An antibody binding this site on a CBS domain-containing protein from Actinomycetes had to satisfy three kinds of chemistry at once: scattered acidic side chains, patches of valine and leucine, and the backbone of a proline-rich loop.

Target: MRARDMAVGYESVTVDSPALDGARLLAEHRLPGLLVLDGGTPVAILPASQLVKVIVPGYVIEDPALAAVVDERHADRLCAALAGRTVGDCLPNPAVAPPVAAPDDTALEVAALMARERSPLVAVVDTDKAGPNLLGVITASQLLHRLLAVND

Starting Fv: VH: QVQLQESGPGLVKPSETLSLTCTVSGGLSSNARWSWIRQPPGKGLEWIGYITVSGTIYYNPSLKSRVTISVDTAKNQFSLNLNSVTAADTAVYYCARKIIDLSPGSTGTPYFDVWGQGTPVTVSS VL: DIVMTQSPLSLPVTPGEPASMSCRSSQSLVDPNGQNYLDWYLQKPGQSPQLLIYLGSKRFSGVSDRFSGSGSGTNFTLKISRVEAEDVGVYYCMQNNFFLSTFGPGTKVDIK

The predicted pose of the binder on its target:
Amino acid sequence: MRARDMAVGYESVTVDSPALDGARLLAEHRLPGLLVLDGGTPVAILPASQLVKVIVPGYVIEDPALAAVVDERHADRLCAALAGRTVGDCLPNPAVAPPVAAPDDTALEVAALMARERSPLVAVVDTDKAGPNLLGVITASQLLHRLLAVND
Amino acid sequence: QVQLQESGPGLVKPSETLSLTCTVSGGLSSNARWSWIRQPPGKGLEWIGYITVSGTIYYNPSLKSRVTISVDTAKNQFSLNLNSVTAADTAVYYCARKIIDLSPGSTGTPYFDVWGQGTPVTVSS
Amino acid sequence: DIVMTQSPLSLPVTPGEPASMSCRSSQSLVDPNGQNYLDWYLQKPGQSPQLLIYLGSKRFSGVSDRFSGSGSGTNFTLKISRVEAEDVGVYYCMQNNFFLSTFGPGTKVDIK
């Protein structure tokens, strides 16, 4: 089993994508995070928790009791907080880039890379004469599923 | 192999615009941030900003109001314009490639791997 | 903005002896996965800077194993196990936030 065989399309945005588009993708697909691309190059991971942090006003984070008194129409104003921002504006500091595997890396080599770099995602990149090409992404859950199935 | 070379006037009058071009032999790769850095005489390095071939741009916040970086993919060039210059803008100006490392086992972390030789610019009346 | 400081600003050395210099950032450079977004560059006299260490401790390809980086969070150290005459120059640390780069003021290494 090689990395190219496990690589799948993964929900992605660009650095310049509207932050609200990222939020919609995370919610619609119930994803813990998005892959961030710059011109097809994987450059960061945008965690769902990071967008939640941007949406919630700082005074509510500091005093959670205020959340109990804010009505649900305030949710529209919270989503408006993303208006005019890009994905790049919302990335954590420092931003986390996914580690890179070769297409011929084994499942165990990918697992070792995930563990060493403490990343839930690995980008599978094939480099040819035209340059690097993103083939897809391997998630930790997908990799665990494949490893556990082989041992059964 | 990639080589970078800065070009432009070495002397600029105060209040005018400093314009530099970086010519890239070996091509403008898409997994790179085409960057400008400067070094005032006897001082340290200051990052100015970058552009990618996809058009993503970031500037140093302290210079953002005066700086424009552009790319010409047909000519394999990228350029710096710095408006309203003063003596404080006197420096050696470098162009540099900040490559996003996509080799197997890497973390995808960018770093400056290729630099131009630098071009001195003096701002003087 | 992240402020980078380096000490000492001037480091006289004797060939064959070890050397050590430090870098401090005003904000933590470690991500949740334990990676430190700090690089070390060397600018030799009359030359453009060159990468020595990235991610706090990883040696760039072709860099002598005499160079080592350590530290985490806000405090980082570059060590040269045995100084050679060719190691003369200014050593810059750089915080490597994804979008922004900030260089420290540099440590100038000179032969005594």
């Amino acid at each position: 089993m090689r990395a190219r065989d496990m690589a799948v399309g993964y929900e992605s945005v660009t650095v310049d994508s509207p932050a609200l588009d990222g939020a919609r993708l995370l919610a619609e697909h119930r994803l813990p995070g998005l892959l961030v691309l710059d011109g097809g190059t994987p450059v960061a991971i945008l965690p769902a928790s990071q967008l939640v942090k941007v949406i919630v006003p700082g005074y509510v984070i500091e005093d959670p009791a205020l959340a109990a008194v804010v009505d649900e129409r305030h949710a529209d104003r919270l989503c408006a907080a993303l208006a005019g921002r890009t994905v790049g504006d919302c990335l954590p500091n420092p931003a986390v880039a996914p580690p890179v595997a070769a297409p011929d890396d084994t499942a165990l080599e990918v697992a070792a890379l995930m563990a060493r770099e403490r990343s839930p995602l690995v980008a599978v990149v094939d480099t040819d004469k035209a340059g690097p090409n993103l083939l897809g992404v391997i998630t930790a859950s997908q990799l665990l599923h494949r490893l556990l199935a082989v041992n059964d | 192999q990639v080589q970078l070379q800065e070009s432009g006037p070495g002397l600029v009058k105060p209040s005018e615009t400093l314009s530099l071009t970086c010519t890239v032999s070996g091509g403008l790769s898409s997994n790179a941030r085409w960057s400008w850095i400067r070094q005032p005489p006897g001082k340290g390095l200051e990052w100015i900003g970058y552009i990618t071939v996809s058009g993503t741009i970031y500037y140093n916040p302290s210079l953002k109001s005066r700086v424009t970086i552009s790319v010409d993919t047909a000519k394999n060039q990228f350029s710096l314009n710095l408006n309203s210059v003063t003596a404080a803008d006197t420096a050696v100006y470098y162009c540099a490639r900040k490559i996003i490392d996509l080799s197997p086992g890497s973390t995808g972390t960018p770093y400056f791997d290729v630099w131009g030789q630098g071009t001195p610019v003096t701002v003087s009346s | 903005d992240i402020v980078m400081t380096q000490s000492p600003l001037s480091l006289p050395v004797t060939p064959g002896e070890p050397a050590s210099m430090s870098c401090r950032s005003s904000q933590s450079l470690v991500d949740p996965n334990g990676q430190n977004y700090l690089d070390w560059y060397l600018q030799k006299p009359g030359q453009s800077p060159q990468l020595l260490i990235y991610l706090g401790s990883k040696r760039f390809s072709g860099v002598s194993d005499r160079f080592s980086g350590s530290g985490s969070g806000t405090n980082f150290t570059l060590k040269i196990s045995r100084v050679e005459a060719e190691d003369v120059g200014v050593y810059y640390c750089m915080q490597n936030n994804f979008f922004l780069s900030t260089f420290g003021p540099g440590t100038k290494v000179d032969i005594k």

All structures and binding changes described here were predicted by computation, and none was observed in an experiment. Residues are numbered sequentially along each chain, and the antibody's are marked VH or VL.

Initially, VH CDR-H2 hydrogen-bonded to target D16 and D38, while CDR-H3 paired with the backbone of target V100. VL CDR-L1 reached target E117 and R118, and CDR-L3 covered the patch around target V15 and L91. Each variant was built on, and compared with, the best design so far, called the template.

## Variant 1: VH S106V

VH S106V yielded a binder predicted to grip the target far less firmly than the template. The serine, in CDR-H3, had made a backbone-to-backbone hydrogen bond with target V100. The variant could not be placed reliably, so the cause was uncertain, but a β-branched valine may have crowded this close approach of two backbones.

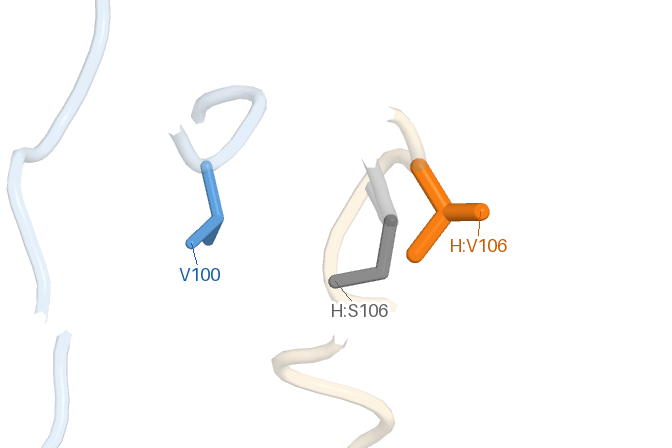
VH S106V beside target V100, with the old side chain in gray, the new one in orange and the target in blue. Each close-up shows one of several predicted models, with close polar atoms joined by dashes; the discussion ignores those that don't recur across predictions.

## Variant 2: VL F99R

Set against the template, the VL F99R variant bound tighter in the prediction. The CDR-L3 phenylalanine had rested against target V15, G88 and L91. Arginine kept only the G88 contact but added a salt bridge to target D89, suggesting that charge pairing was worth more than nonpolar contact at this edge of the patch. This variant became the template.

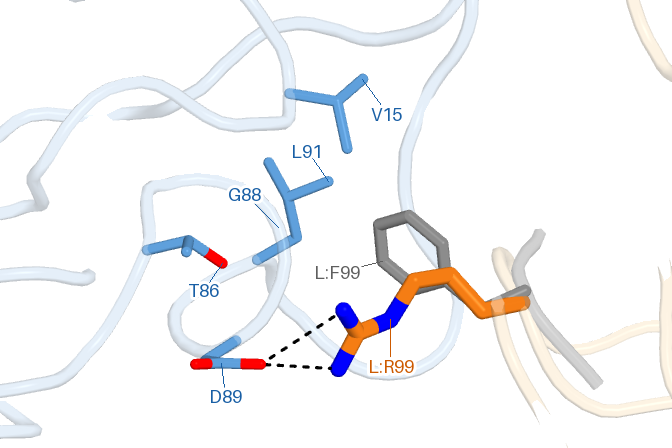
VL F99R with target V15, G88, D89 and L91.

## Variant 3: VH L102F/VL Q35Y

With VH L102F/VL Q35Y swapped in, the antibody ended up a much weaker predicted binder. VH L102 had nestled against target T41, P42 and P132, and VL Q35 had hydrogen-bonded to target E117. No dependable complex emerged. Either aromatic ring might have been too bulky, but their effects could not be separated.

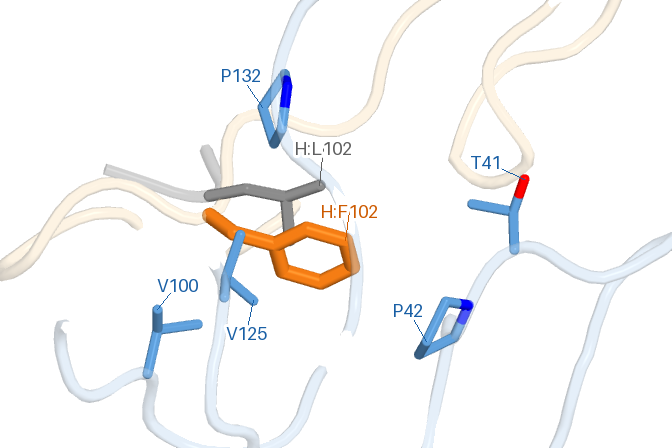
VH L102F with target T41, P42, V125 and P132.

## Variant 4: VL D31F

VL D31F gave a far looser modelled grip than the template's. The CDR-L1 aspartate had touched target V96, and phenylalanine touched P94 as well. However, VL N33 lost its hydrogen bonds to target R118, and VL Y37 lost one to the backbone of target A95. The ring apparently gained its contact by disturbing its neighbours.

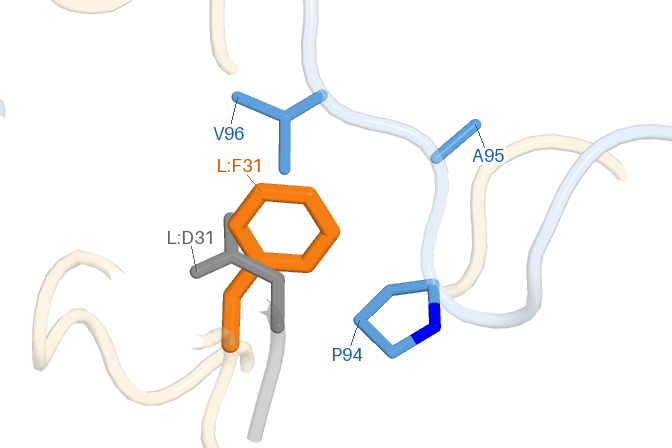
VL D31F with target P94, A95 and V96.

## Variant 5: VH G108M

Compared with the template, the VH G108M variant was predicted to bind far more weakly. The CDR-H3 glycine had only grazed target A97 and P98, and the variant had no trustworthy bound arrangement. Sparse contact need not mean spare room: glycine may have allowed a tight fit or an unusual backbone turn.

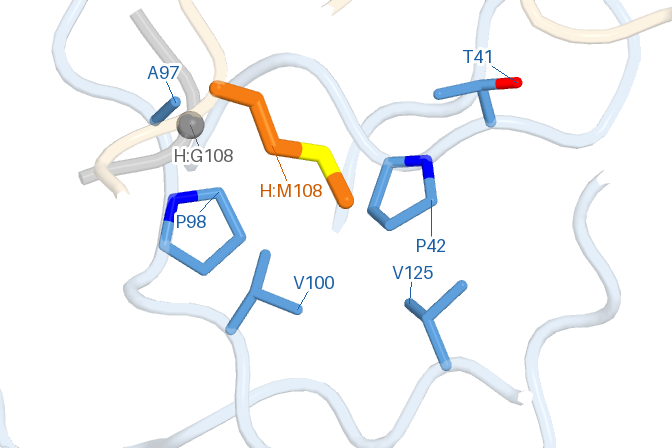
VH G108M with target P42, A97, P98 and V100.

## Variant 6: VH I100T/VL N33D

Introducing VH I100T/VL N33D left a much weaker binder in the model. VH I100 had leaned on target T41, while VL N33 had touched and hydrogen-bonded to target R118. The new contacts could not be established. Lost nonpolar surface or a negative charge near target E117 could have contributed, but neither change was tested alone.

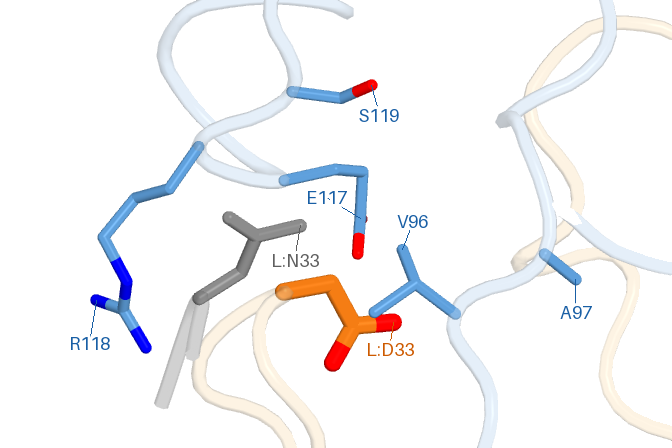
VL N33D, laid onto the earlier design's pose, with target V96, E117 and R118.

## Variant 7: VH T52H

VH T52H produced a binder expected to hold the target far less firmly than the template. The threonine had lightly brushed target D38, and the histidine variant found no convincing placement. The larger ring may have crowded the spot where VH S54 and T56 bonded to that aspartate.

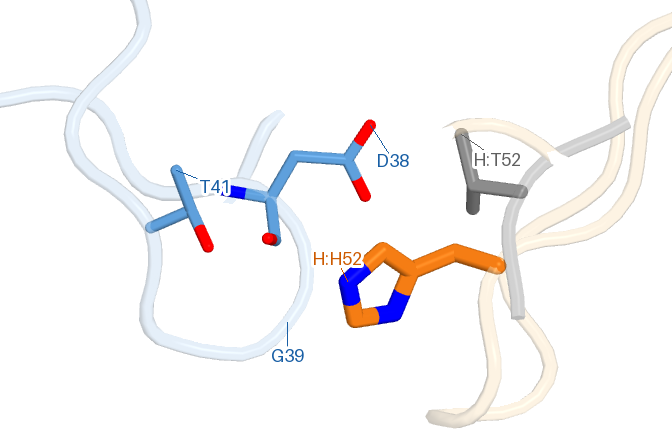
VH T52H with target D38, G39 and T41.

## Variant 8: VH G108L/VL G34M

Next to the template, the VH G108L/VL G34M variant had far weaker computed binding. VH G108 had skimmed target A97 and P98, and VL G34 had scarcely reached target R118. The variant's binding geometry remained unresolved. The result fitted a need for glycine at VH 108, although the VL change may also have hurt.

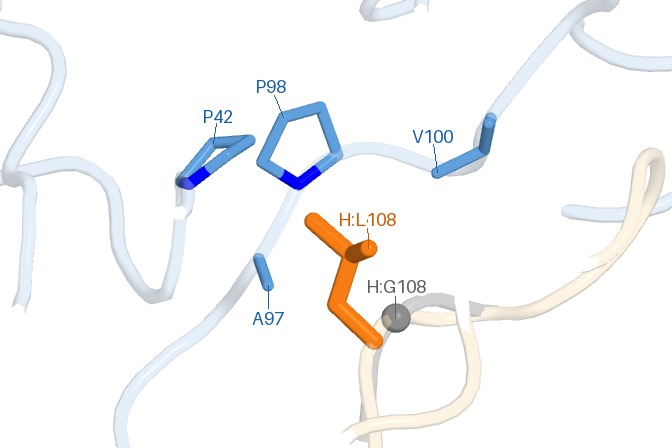
VH G108L with target P42, A97, P98 and V100.

## Variant 9: VL N97T

With VL N97T in place, the antibody became a stronger predicted binder. Threonine preserved the asparagine's hydrogen bond to target N93, and added contact with target P94 and a backbone-to-backbone hydrogen bond with target A95. Its shorter, methyl-bearing side chain probably let CDR-L3 settle closer to the target loop. The change joined VL F99R in the template.

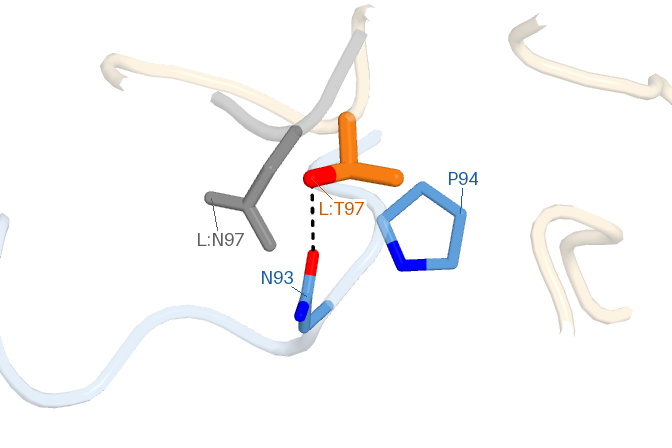
VL N97T with target N93 and P94.

## Variant 10: VL Q35K/F98W

VL Q35K/F98W yielded a binder modelled to grip more firmly than the template. Lysine turned the hydrogen bond with target E117 into a salt bridge. VL F98 had lain against target G88, L91 and A95; tryptophan covered V15, V43, L91 and A95 and hydrogen-bonded to the G88 backbone. Unlike phenylalanine, it offers an NH donor along with a broad nonpolar face.

Hydrogen bonds also appeared from VH T52 to target D38 and from VL R99 to the target G88 backbone. Neither change could be credited alone, and both entered the template.

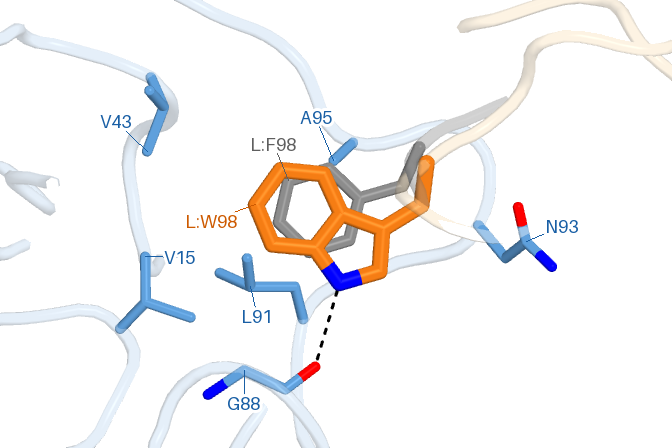
VL F98W with target V15, V43, G88, L91 and A95.

## Variant 11: VH S106R/VL T97D

Against this template, the VH S106R/VL T97D variant bound far more weakly in the prediction. VH R106 kept the backbone bond to target V100. VL D97 still touched target N93 but lost threonine's two hydrogen bonds and its contact with target P94. Despite some new packing elsewhere, VH T56 also lost its bond to target D16, and VH L102 left target T41. The local losses pointed toward the aspartate without clearing the arginine.

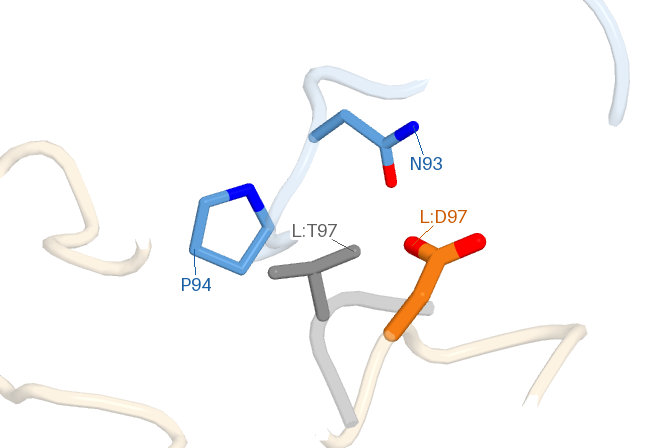
VL T97D with target N93 and P94.

## Variant 12: VL N33S

Swapping in VL N33S left predicted binding much like the template's. Serine lay against target R118, as asparagine did in this template, and VH T107 gained contact with target E117. The amide seemed dispensable, but with no clear gain the template stayed unchanged.

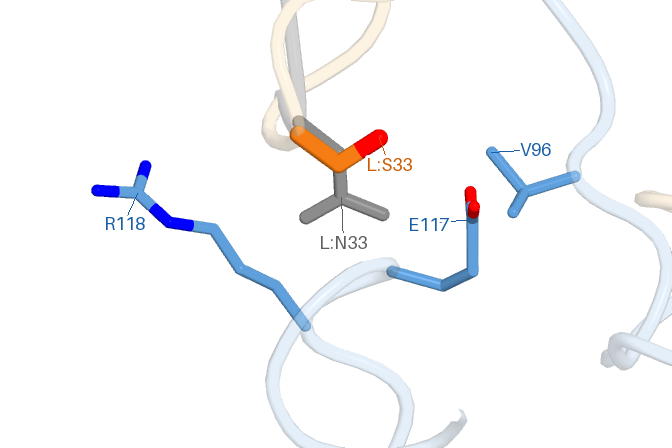
VL N33S with target V96, E117 and R118.

## Variant 13: VL N33R

VL N33R gave a binder expected to grip about as firmly as the template. Arginine traded contact with target R118 for contact with target V96, perhaps turning its flexible side chain away from a like charge. The change was not kept.

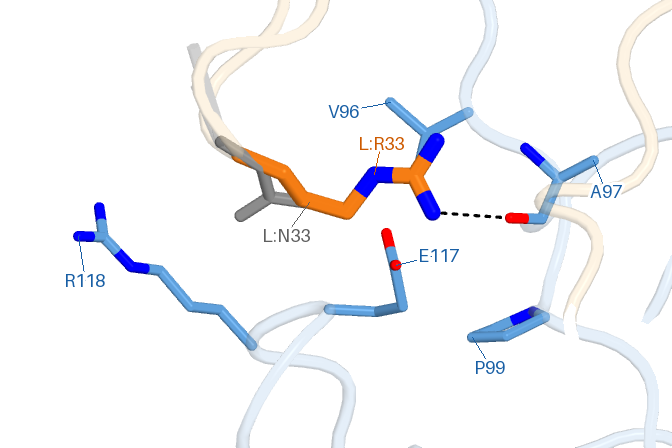
VL N33R with target V96, E117 and R118.

## Variant 14: VL P32I

The VL P32I variant and the template bound about equally in the model. Proline had made only glancing contact with target V96, and isoleucine made no lasting contact, so the position appeared peripheral. The template retained proline.

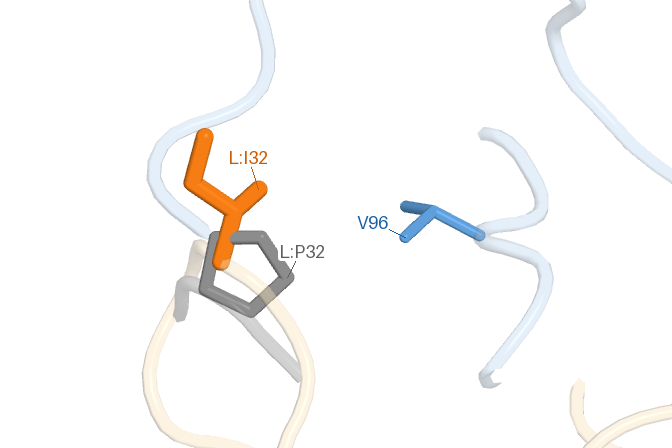
VL P32I beside target V96.

## Variant 15: VL D31F

Placed in the current template, VL D31F made a much weaker predicted binder. The aspartate now contacted both target P94 and V96, and the variant gave no credible complex. A second large loss, in a different background, suggested that the ring itself fitted poorly here.

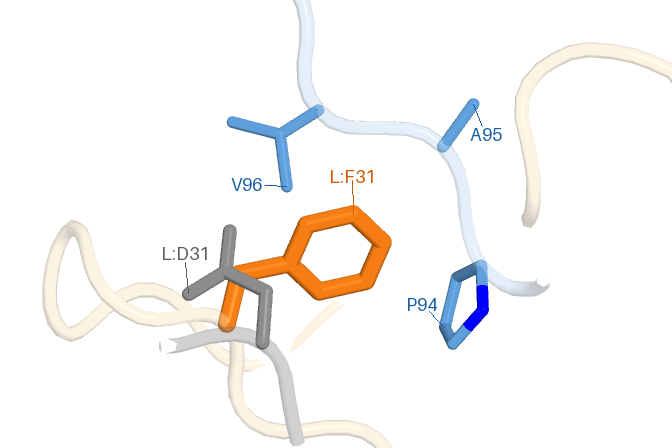
VL D31F with target P94, A95 and V96.

## Variant 16: VL T97R

VL T97R yielded a far weaker computed grip than the template's. Threonine had engaged target N93, P94 and A95 together, whereas the arginine variant could not be positioned with any certainty. Its long, charged side chain probably prevented that close approach.

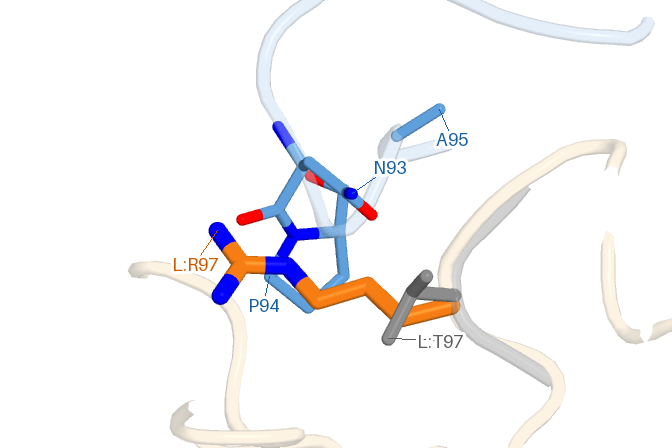
VL T97R, laid onto the earlier design's pose, with target N93, P94 and A95.

## Variant 17: VH S106G

The VH S106G variant was predicted to bind about the same as the template. Glycine preserved the backbone bond to target V100, although VH L102 lost contact with target T41. The serine side chain apparently contributed little, and the change was not carried forward.

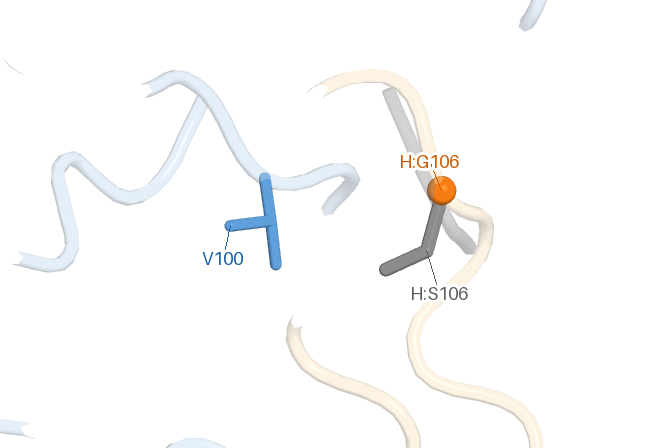
VH S106G beside target V100.

## What this target wanted

The best design was variant 10, carrying VL Q35K/N97T/F98W/F99R with VH unchanged. It was predicted to bind far better than the starting Fv, and its interface was modelled with confidence.

Final Fv: VH: QVQLQESGPGLVKPSETLSLTCTVSGGLSSNARWSWIRQPPGKGLEWIGYITVSGTIYYNPSLKSRVTISVDTAKNQFSLNLNSVTAADTAVYYCARKIIDLSPGSTGTPYFDVWGQGTPVTVSS VL: DIVMTQSPLSLPVTPGEPASMSCRSSQSLVDPNGKNYLDWYLQKPGQSPQLLIYLGSKRFSGVSDRFSGSGSGTNFTLKISRVEAEDVGVYYCMQNTWRLSTFGPGTKVDIK

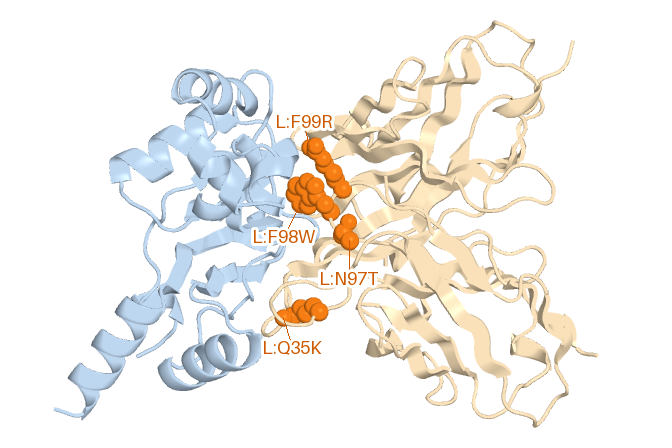
The final complex, with the target in pale blue, the antibody in pale orange and side chains that differ from the start as orange spheres.

In VL, the predictions favored a compact, polar threonine at 97 against target N93 to A95, and an arginine at 99 paired with target D89. They also favored, as a pair, tryptophan at VL 98 on the nonpolar patch and lysine at VL 35 opposite target E117.

In VH, the favored design kept small hydroxyl side chains at 52, 54 and 56 around target D38, aliphatic ones at 100 and 102 against target T41, and the backbone of 105 and 106 paired with target V100.

The predictions tolerated the single changes tried at VL 32 and 33, and glycine at VH 106. They disfavored added bulk where the fit seemed close: histidine at VH 52, valine at VH 106, a large side chain at VH 108, phenylalanine at VL 31 and arginine at VL 97.